# A minibinder for a plant THAP4-like heme-binding beta-barrel domain-containing protein

Target sequence: MAEGNPPPLHPVLQPLSFLLGTWRGQGEGGFPTIQSFKYGEEIKLWHSGKPVIAYSQKTWKAASGEPMHAESGYWRPKPDGSIEVIIAQSTGLAEVQKGIYDAERKMVQLQSDAVCNASKVLSIGRVFEVKGDELMYTVEMGIHGHDQQPHLRAVLKKVTGI

Starting binder sequence: MKSSFSSWLFNPEKSKKIILRLYARQAAKALPEKGGKEKVAKLMKSFLKATGSSGPLSEKLAAKFLKEVRAEVEKRRQQ

Backbone model:
């Protein structure tokens, strides 16, 4: 079929329809071993009509626009409120995330079940929340010697035009 | 000015509270279903994993989870 006709949304994805679209904004990060920093971020979530949401993310230095980090993956929700997410990071790190979603609260919480190809990262937690036209996104990170704790936080606005 | 950025970064207890409420709501929805007790037990284990807690703190959080589940169940019965 022509790529100009959007496919119908699979019923299993309906509770997560609030996430679909392109989101752009700013974030900040840090960790006990890392000096705080600020960055730009774009997240895209879309579907092909299959029961899977495709996900991509990129970040850049706010002042120069220089690329910093990118990742992509797939979100696989189930009718019982559980969800599995697979992410490949541009650094070579791969993660399997499992968690829950709440359509009424417009929230998704993920906790890593596996983290692969990492030199220091042992665990990753992620929370997504949508309020109005804003997506609030947090990442927690655990490394050897430091229990899982806040690492990244961003607020993005939905991009509404082309 | 909203301070949503600072509240997430500066307060791990707020993060745990948000996660607690999410899991407790799902547990309350699952409890009356077939196999509900097993689903609630699984959700509690997932909640504890998501908070990274062990030992006495784990037991304290497990008690908070069950208390929150009971509160959510009562709210649903009154609707």
């Amino acid at each position: 079929m022509a790529e100009g006709n959007p496919p119908p949304l699979h019923p299993v994805l309906q509770p997560l329809s609030f996430l679909l679209g392109t989101w752009r904004g700013q974030g900040e990060g840090g960790f006990p071993t890392i000096q705080s920093f600020k960055y730009g971020e774009e997240i895209k979530l879309w579907h092909s009509g299959k029961p899977v949401i495709a996900y991509s993310q990129k970040t850049w230095k706010a002042a120069s626009g220089e690329p910093m980090h990118a990742e992509s993956g797939y979100w696989r929700p189930k009718p019982d409120g559980s969800i599995e997410v697979i992410i490949a990071q541009s650094t070579g790190l791969a993660e399997v995330q499992k968690g829950i979603y709440d359509a009424e609260r417009k929230m998704v919480q993920l906790q890593s079940d596996a983290v692969c190809n990492a030199s220091k990262v042992l665990s990753i937690g992620r929370v997504f929340e949508v309020k109005g036209d804003e997506l609030m996104y947090t990442v927690e990170m655990g490394i050897h010697g430091h229990d899982q704790q806040p690492h990244l936080r961003a607020v993005l606005k939905k991009v509404t035009g082309i | 000015m909203k301070s949503s950025f600072s509240s997430w970064l500066f307060n791990p207890e707020k993060s745990k509270k948000i996660i607690l409420r999410l899991y407790a709501r799902q547990a309350a929805k699952a409890l009356p279903e077939k196999g509900g007790k097993e689903k609630v037990a699984k959700l509690m284990k997932s909640f504890l994993k998501a908070t990274g807690s062990s030992g006495p703190l784990s037991e304290k959080l497990a008690a908070k989870f069950l208390k929150e589940v009971r509160a959510e169940v009562e709210k649903r019965r009154q609707q």

All structures and changes in binding described here are computed predictions, with no measurement to confirm them.

## Trial 1: Tyr23His + Thr51Val

The predicted result of Tyr23His + Thr51Val is a gain in binding. In the binder's first helix, His23 keeps the tyrosine's packing against target Ile100 and Gln109 but loses its hydrogen bond to Gln109. Position 51, in the second helix, has no lasting contact either way, while binder Pro12 newly meets target Pro150. Neither mutation can be credited alone, and the pair becomes the current lead.

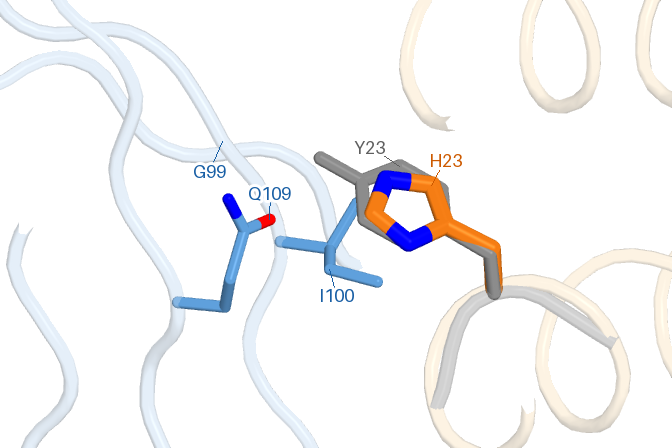
Tyr23His beside target Gly99, Ile100 and Gln109, with the old side chain gray, the new one orange and target residues blue. These views use one predicted model apiece and draw its polar contacts as dashes; a bond that most other predictions lack is treated as absent in the text.

## Trial 2: Arg25Phe

Bearing Arg25Phe, the binder is predicted to bind much less strongly than the current lead. Arg25, in the first helix, forms salt bridges with target Asp102 and Glu104 while resting against Arg105. Phenylalanine keeps only the Arg105 packing. The salt bridges appear to be worth far more than relief from a neighboring positive charge, and arginine stays.

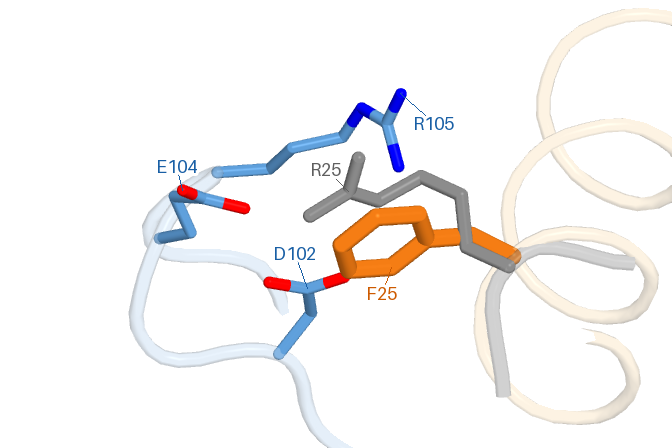
Arg25Phe with target Asp102, Glu104 and Arg105.

## Trial 3: Leu9Lys + Arg25Ile + Ala50Ile

For Leu9Lys + Arg25Ile + Ala50Ile, we'd expect far weaker binding than the current lead's. The variant cannot be placed reliably on the target, so its contacts are unknown. In the lead, binder Leu9 lies against target Glu28 and Arg153, and binder Ala50 against target Gln111. Removing the charge at position 25 is a plausible cause, though the other mutations may contribute. None is kept.

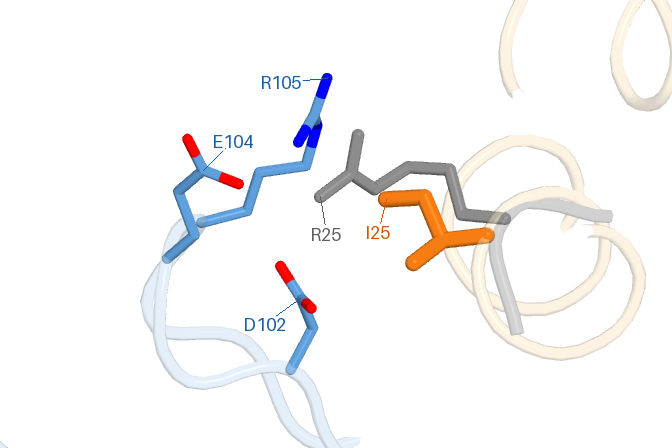
Arg25Ile with target Asp102, Glu104 and Arg105.

## Trial 4: His23Trp + Arg25Glu + Lys49Arg

The prediction for His23Trp + Arg25Glu + Lys49Arg is a large loss of binding. Again, no dependable model of the complex emerges. Binder Glu25 would face the acidic target residues Asp102 and Glu104, probably turning attraction into repulsion. The effects of a larger ring at binder position 23 and a different cation near target Asp113 cannot be separated from this. The lead is unchanged.

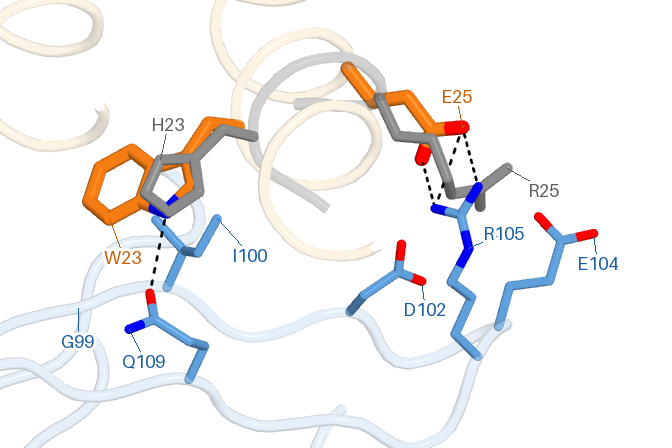
His23Trp and Arg25Glu with target residues including Ile100, Asp102, Glu104 and Gln109.

## Trial 5: Leu9Ile + Leu22Val

With Leu9Ile + Leu22Val, the binder is modelled to bind much less strongly. In the binder's N-terminal loop, Ile9 retains target Arg153 but loses Glu28. In the first helix, Val22 keeps target Met107 but trades Asp102 for Ile100, which binder Leu43 also now packs against. Valine is shorter than leucine and less suited to a helix, which may matter, but the pair is tested and dropped together.

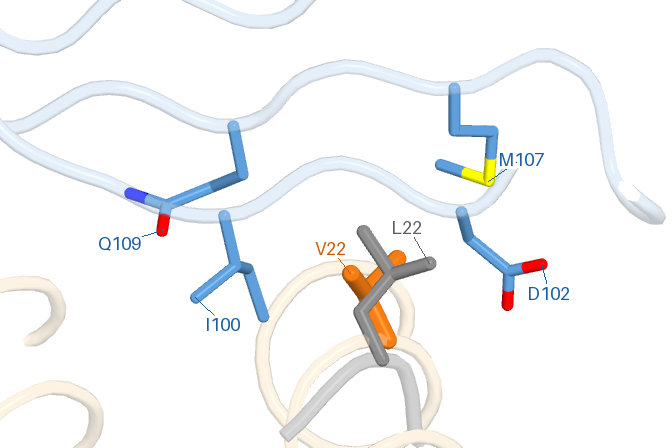
Leu22Val with target Ile100, Asp102, Met107 and Gln109.

## Trial 6: Phe5Tyr + Ala50Gln

We'd expect Phe5Tyr + Ala50Gln to bind more weakly than the current lead. The binder's loop residue 5 moves from target Gly29 and His151 to Glu28. Binder Gln50 keeps its packing on target Gln111 and adds a hydrogen bond to Gln109. The added bond evidently does not ensure a net benefit, and neither mutation is retained.

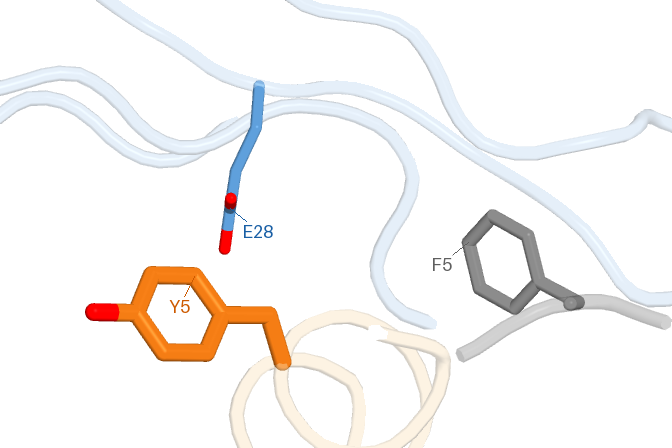
Phe5Tyr near target Glu28, with the old binder overlaid on the new pose.

## Trial 7: Ser3Asn + Leu43Lys

The computed effect of Ser3Asn + Leu43Lys is a large drop in binding. Binder residue 3 only grazes the target, at Phe31 before and Gln35 and Ser36 after. In the second helix, Leu43 brushes target Ile100, and lysine also brushes Asp80 and Ser82. Binder Gln26 gains a hydrogen bond to the backbone of target Gly81, while binder Ala50 loses target Gln111. A charge replacing leucine may unsettle the helices, though these contacts leave the cause open. The pair is discarded.

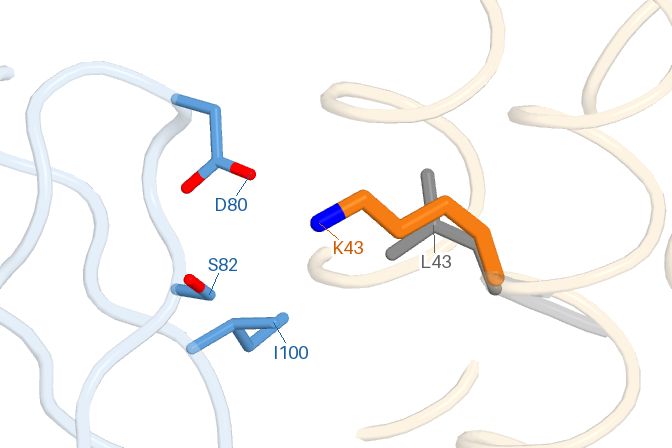
Leu43Lys with target Asp80, Ser82 and Ile100.

## Trial 8: Phe10Trp + Leu22Ala

Carrying Phe10Trp + Leu22Ala, the binder is predicted to bind far less strongly. Its position on the target becomes uncertain. In the lead, the binder's loop residue Phe10 covers target Thr138, Pro150, Leu152 and Arg153, and binder Leu22 meets target Asp102 and Met107. Alanine removes most of that leucine's nonpolar surface, a possible cause that is not isolated here. The lead stands.

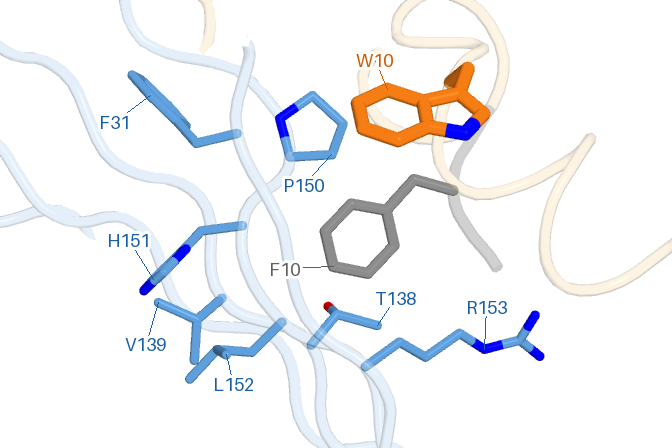
Phe10Trp, overlaid on the earlier design's pose, with target residues including Thr138, Pro150, Leu152 and Arg153.

## Trial 9: Lys49Leu

For Lys49Leu, we'd expect weaker binding than the current lead's. Lys49, in the binder's second helix, forms a salt bridge with target Asp113, whereas leucine merely skims Gln111. New packing between binder Leu43 and target Ile100 apparently cannot replace the charge pair, so lysine stays.

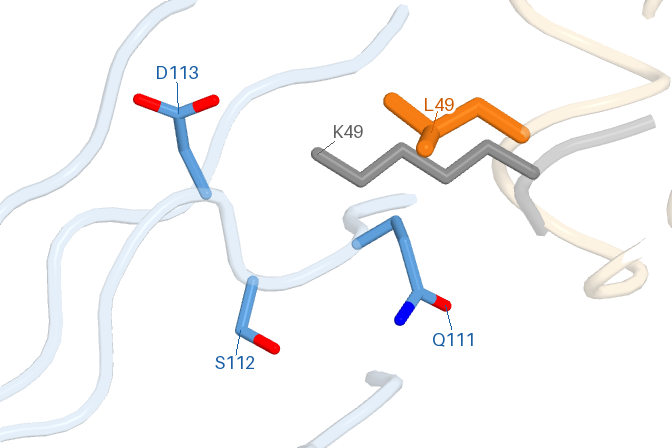
Lys49Leu with target Gln111, Ser112 and Asp113.

## Trial 10: Phe5Val + Leu9Ala + Arg21Glu

The prediction for Phe5Val + Leu9Ala + Arg21Glu is a gain in binding. Binder Val5 gives up the contacts with target Gly29 and His151, and binder Ala9 keeps target Arg153 but not Glu28. Position 21, in the first helix, has no persistent contact before or after. The contacts do not explain the gain, although glutamate might suit target Arg105, which lies near Arg21 in the starting design. All three mutations enter the current lead.

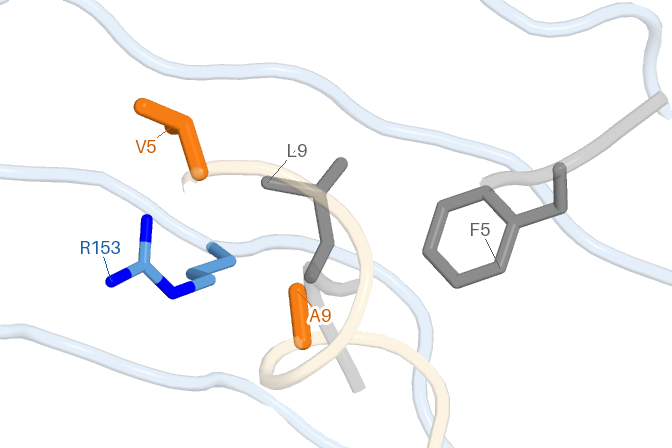
Phe5Val and Leu9Ala near target Arg153, with the old binder overlaid on the new pose.

## Trial 11: Arg25Tyr

Bearing Arg25Tyr, the binder is expected to bind much less strongly. Tyrosine lies against target Asp102, Glu104 and Arg105 and hydrogen bonds to Glu104, but cannot form salt bridges. Binder Trp8 and Phe10 gain contacts, while binder Leu22 loses target Asp102 and binder Gln26 loses target Ile100. A neutral hydrogen bond seems a poor substitute for charge here, and arginine remains.

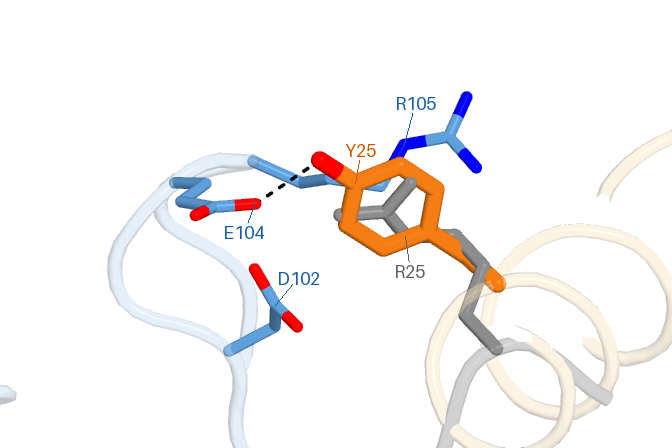
Arg25Tyr with target Asp102, Glu104 and Arg105.

## Trial 12: Lys2Glu

We'd expect Lys2Glu to bind on par with the current lead. Neither side chain at this position near the binder's N-terminus stays in touch with the target, which probably explains why reversing the charge matters so little. The mutation is not adopted.

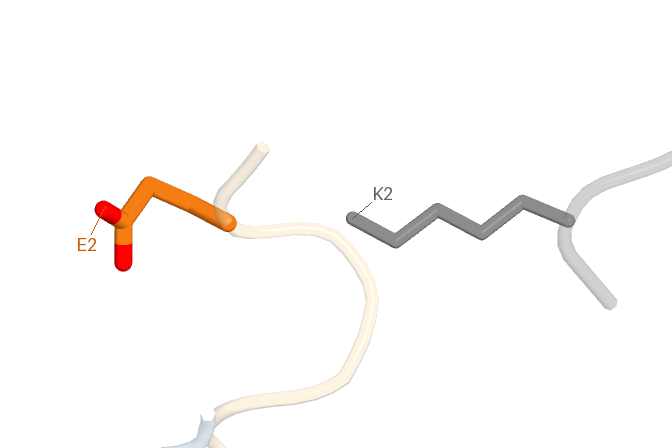
Lys2Glu, with the old binder overlaid on the new pose and no target residue close enough to draw.

## Trial 13: Leu22Ile

The computed result of Leu22Ile is a loss of binding. Like the leucine, binder Ile22 meets target Asp102 and Met107, but it exchanges Arg105 for Ile100 and Gln109. Binder Leu43 and Lys49 also gain packing. Since the isomers are equal in size, shape or helix preference probably matters more than the extra contacts. Leucine is retained.

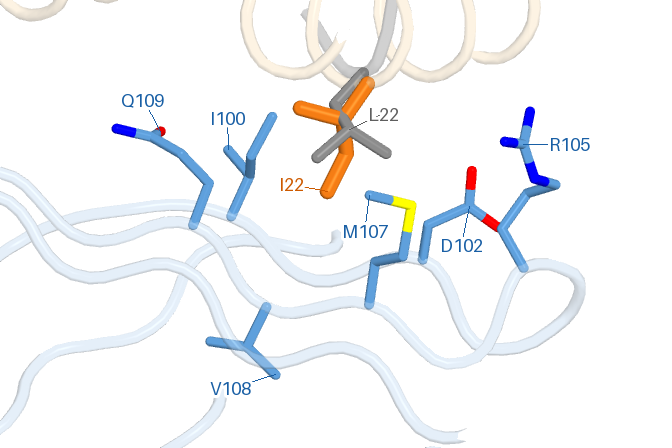
Leu22Ile with target residues including Ile100, Asp102, Arg105, Met107 and Gln109.

## Trial 14: Ile19Val

With Ile19Val, the binder is predicted to bind with about unchanged strength. Both side chains reach from the first helix to target Gln109, so isoleucine's extra carbon seems to add little. The lead keeps Ile19.

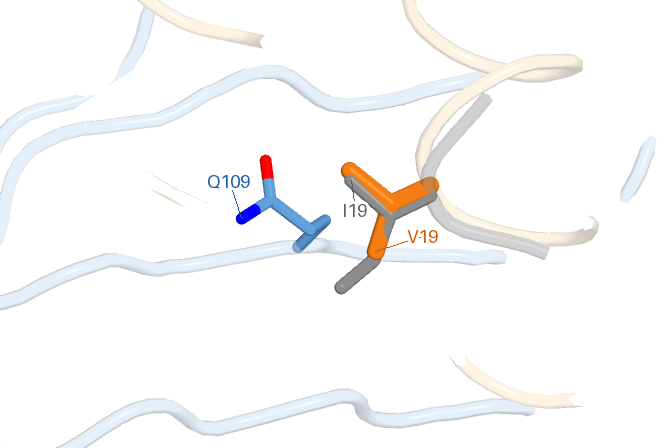
Ile19Val with target Gln109.

## Trial 15: Phe10Tyr + Arg25Phe

For Phe10Tyr + Arg25Phe, we'd expect far weaker binding than the current lead's. Binder Tyr10 preserves the contact with target Pro150. Binder Phe25 rests on target Asp102, Glu104 and Arg105 without salt bridges, and neighboring contacts rearrange. Arg25Phe alone gives a large predicted loss in trial 2, making it the likely cause. Both mutations are set aside.

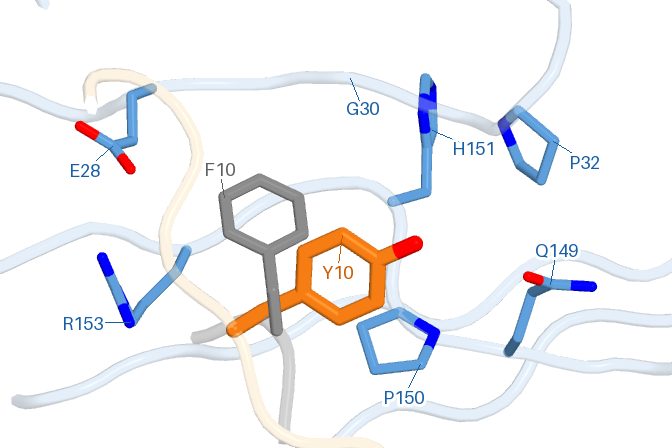
Phe10Tyr with target residues including Glu28, Pro150, His151 and Arg153.

## Trial 16: Ser15His

The predicted effect of Ser15His is a gain in binding. Serine, in the binder's first helix, hydrogen bonds to target Glu140. Histidine keeps that bond and adds packing against Val127 and Glu140, while binder Trp8 gains target Phe31 and binder Phe10 gains target Val139. The ring probably helps by covering more surface while still satisfying the carboxylate. This variant becomes the current lead.

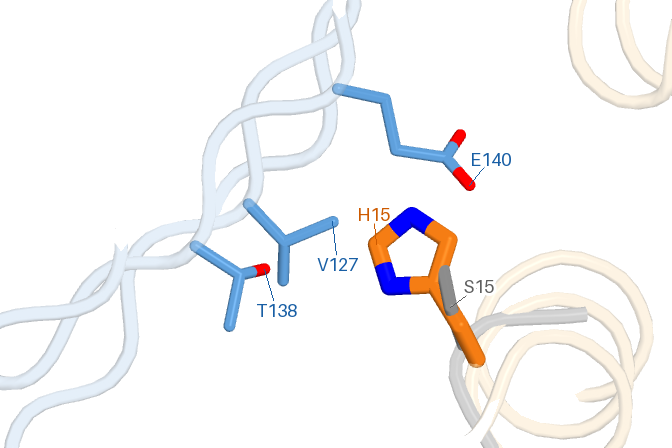
Ser15His with target Val127, Thr138 and Glu140.

## Trial 17: Phe10Trp + His15Arg + Ile18Leu

Bearing Phe10Trp + His15Arg + Ile18Leu, the binder is expected to bind about as strongly as the current lead. Binder Trp10 keeps target Pro150, leaves Thr138, Val139 and Glu140, and reaches His151, Leu152, Arg153 and Glu28, hydrogen bonding to the last. Binder Arg15 forms a salt bridge with target Glu140 and a hydrogen bond to Thr138, but loses Val127. Binder Leu18 sits more firmly on target Met107, while binder Trp8 and Ala50 lose contacts.

Gains and losses may cancel, and the lead is unchanged. Tryptophan's tolerance here points toward Leu22Ala as the problem in trial 8, although the backgrounds differ.

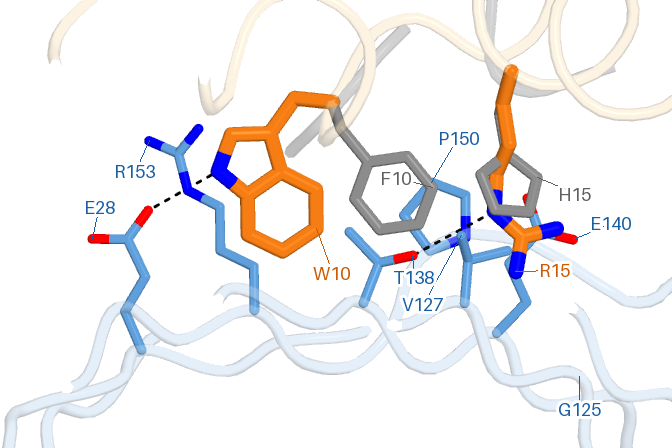
Phe10Trp and His15Arg with target residues including Glu28, Val127, Thr138, Glu140 and Pro150.

## The final design

The best design is the lead from trial 16, carrying Phe5Val + Leu9Ala + Ser15His + Arg21Glu + Tyr23His + Thr51Val. It is predicted to bind far more strongly than the starting binder, through a confidently modelled interface.

Final binder sequence: MKSSVSSWAFNPEKHKKIILELHARQAAKALPEKGGKEKVAKLMKSFLKAVGSSGPLSEKLAAKFLKEVRAEVEKRRQQ

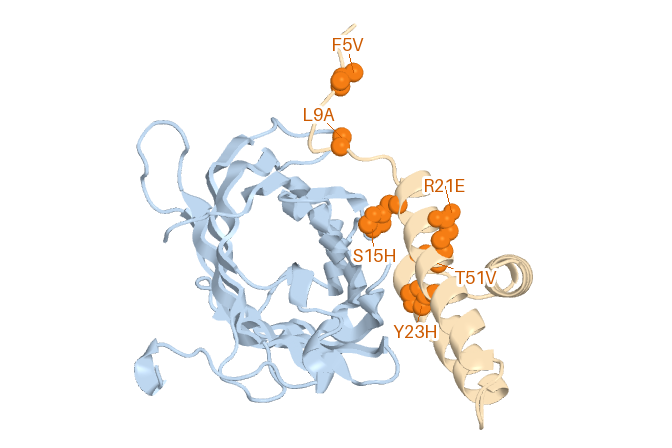
The final complex, with the target pale blue, the binder pale orange and side chains that differ from the start as orange spheres.

## What this target wants from a binder

The predictions favor positive charges facing the target's acidic residues: binder Arg25 against Asp102 and Glu104, and binder Lys49 against Asp113. They also favor leucine at binder position 22, over target Asp102 and Met107, and histidine at position 15, which both bonds to target Glu140 and covers Val127.

In the modelled binder loop, aromatic Trp8 and Phe10 lie on the target surface around Pro150, and Ser7 hydrogen bonds to target Glu28. Along the helices, binder Ile19, His23, Gln26 and Ala50 cover the patch formed by target Ile100, Gln109 and Gln111. Smaller residues are tolerated at binder positions 5, 9 and 19, as is a charge reversal at position 2.

Above all, the predictions argue against removing the positive charge at binder position 25. They also disfavor leucine at 49, shorter or beta-branched residues at 22 and, less certainly, lysine at 43. Extra contacts elsewhere do not compensate in these models when a salt bridge at 25 or 49, or the fit of Leu22, is lost.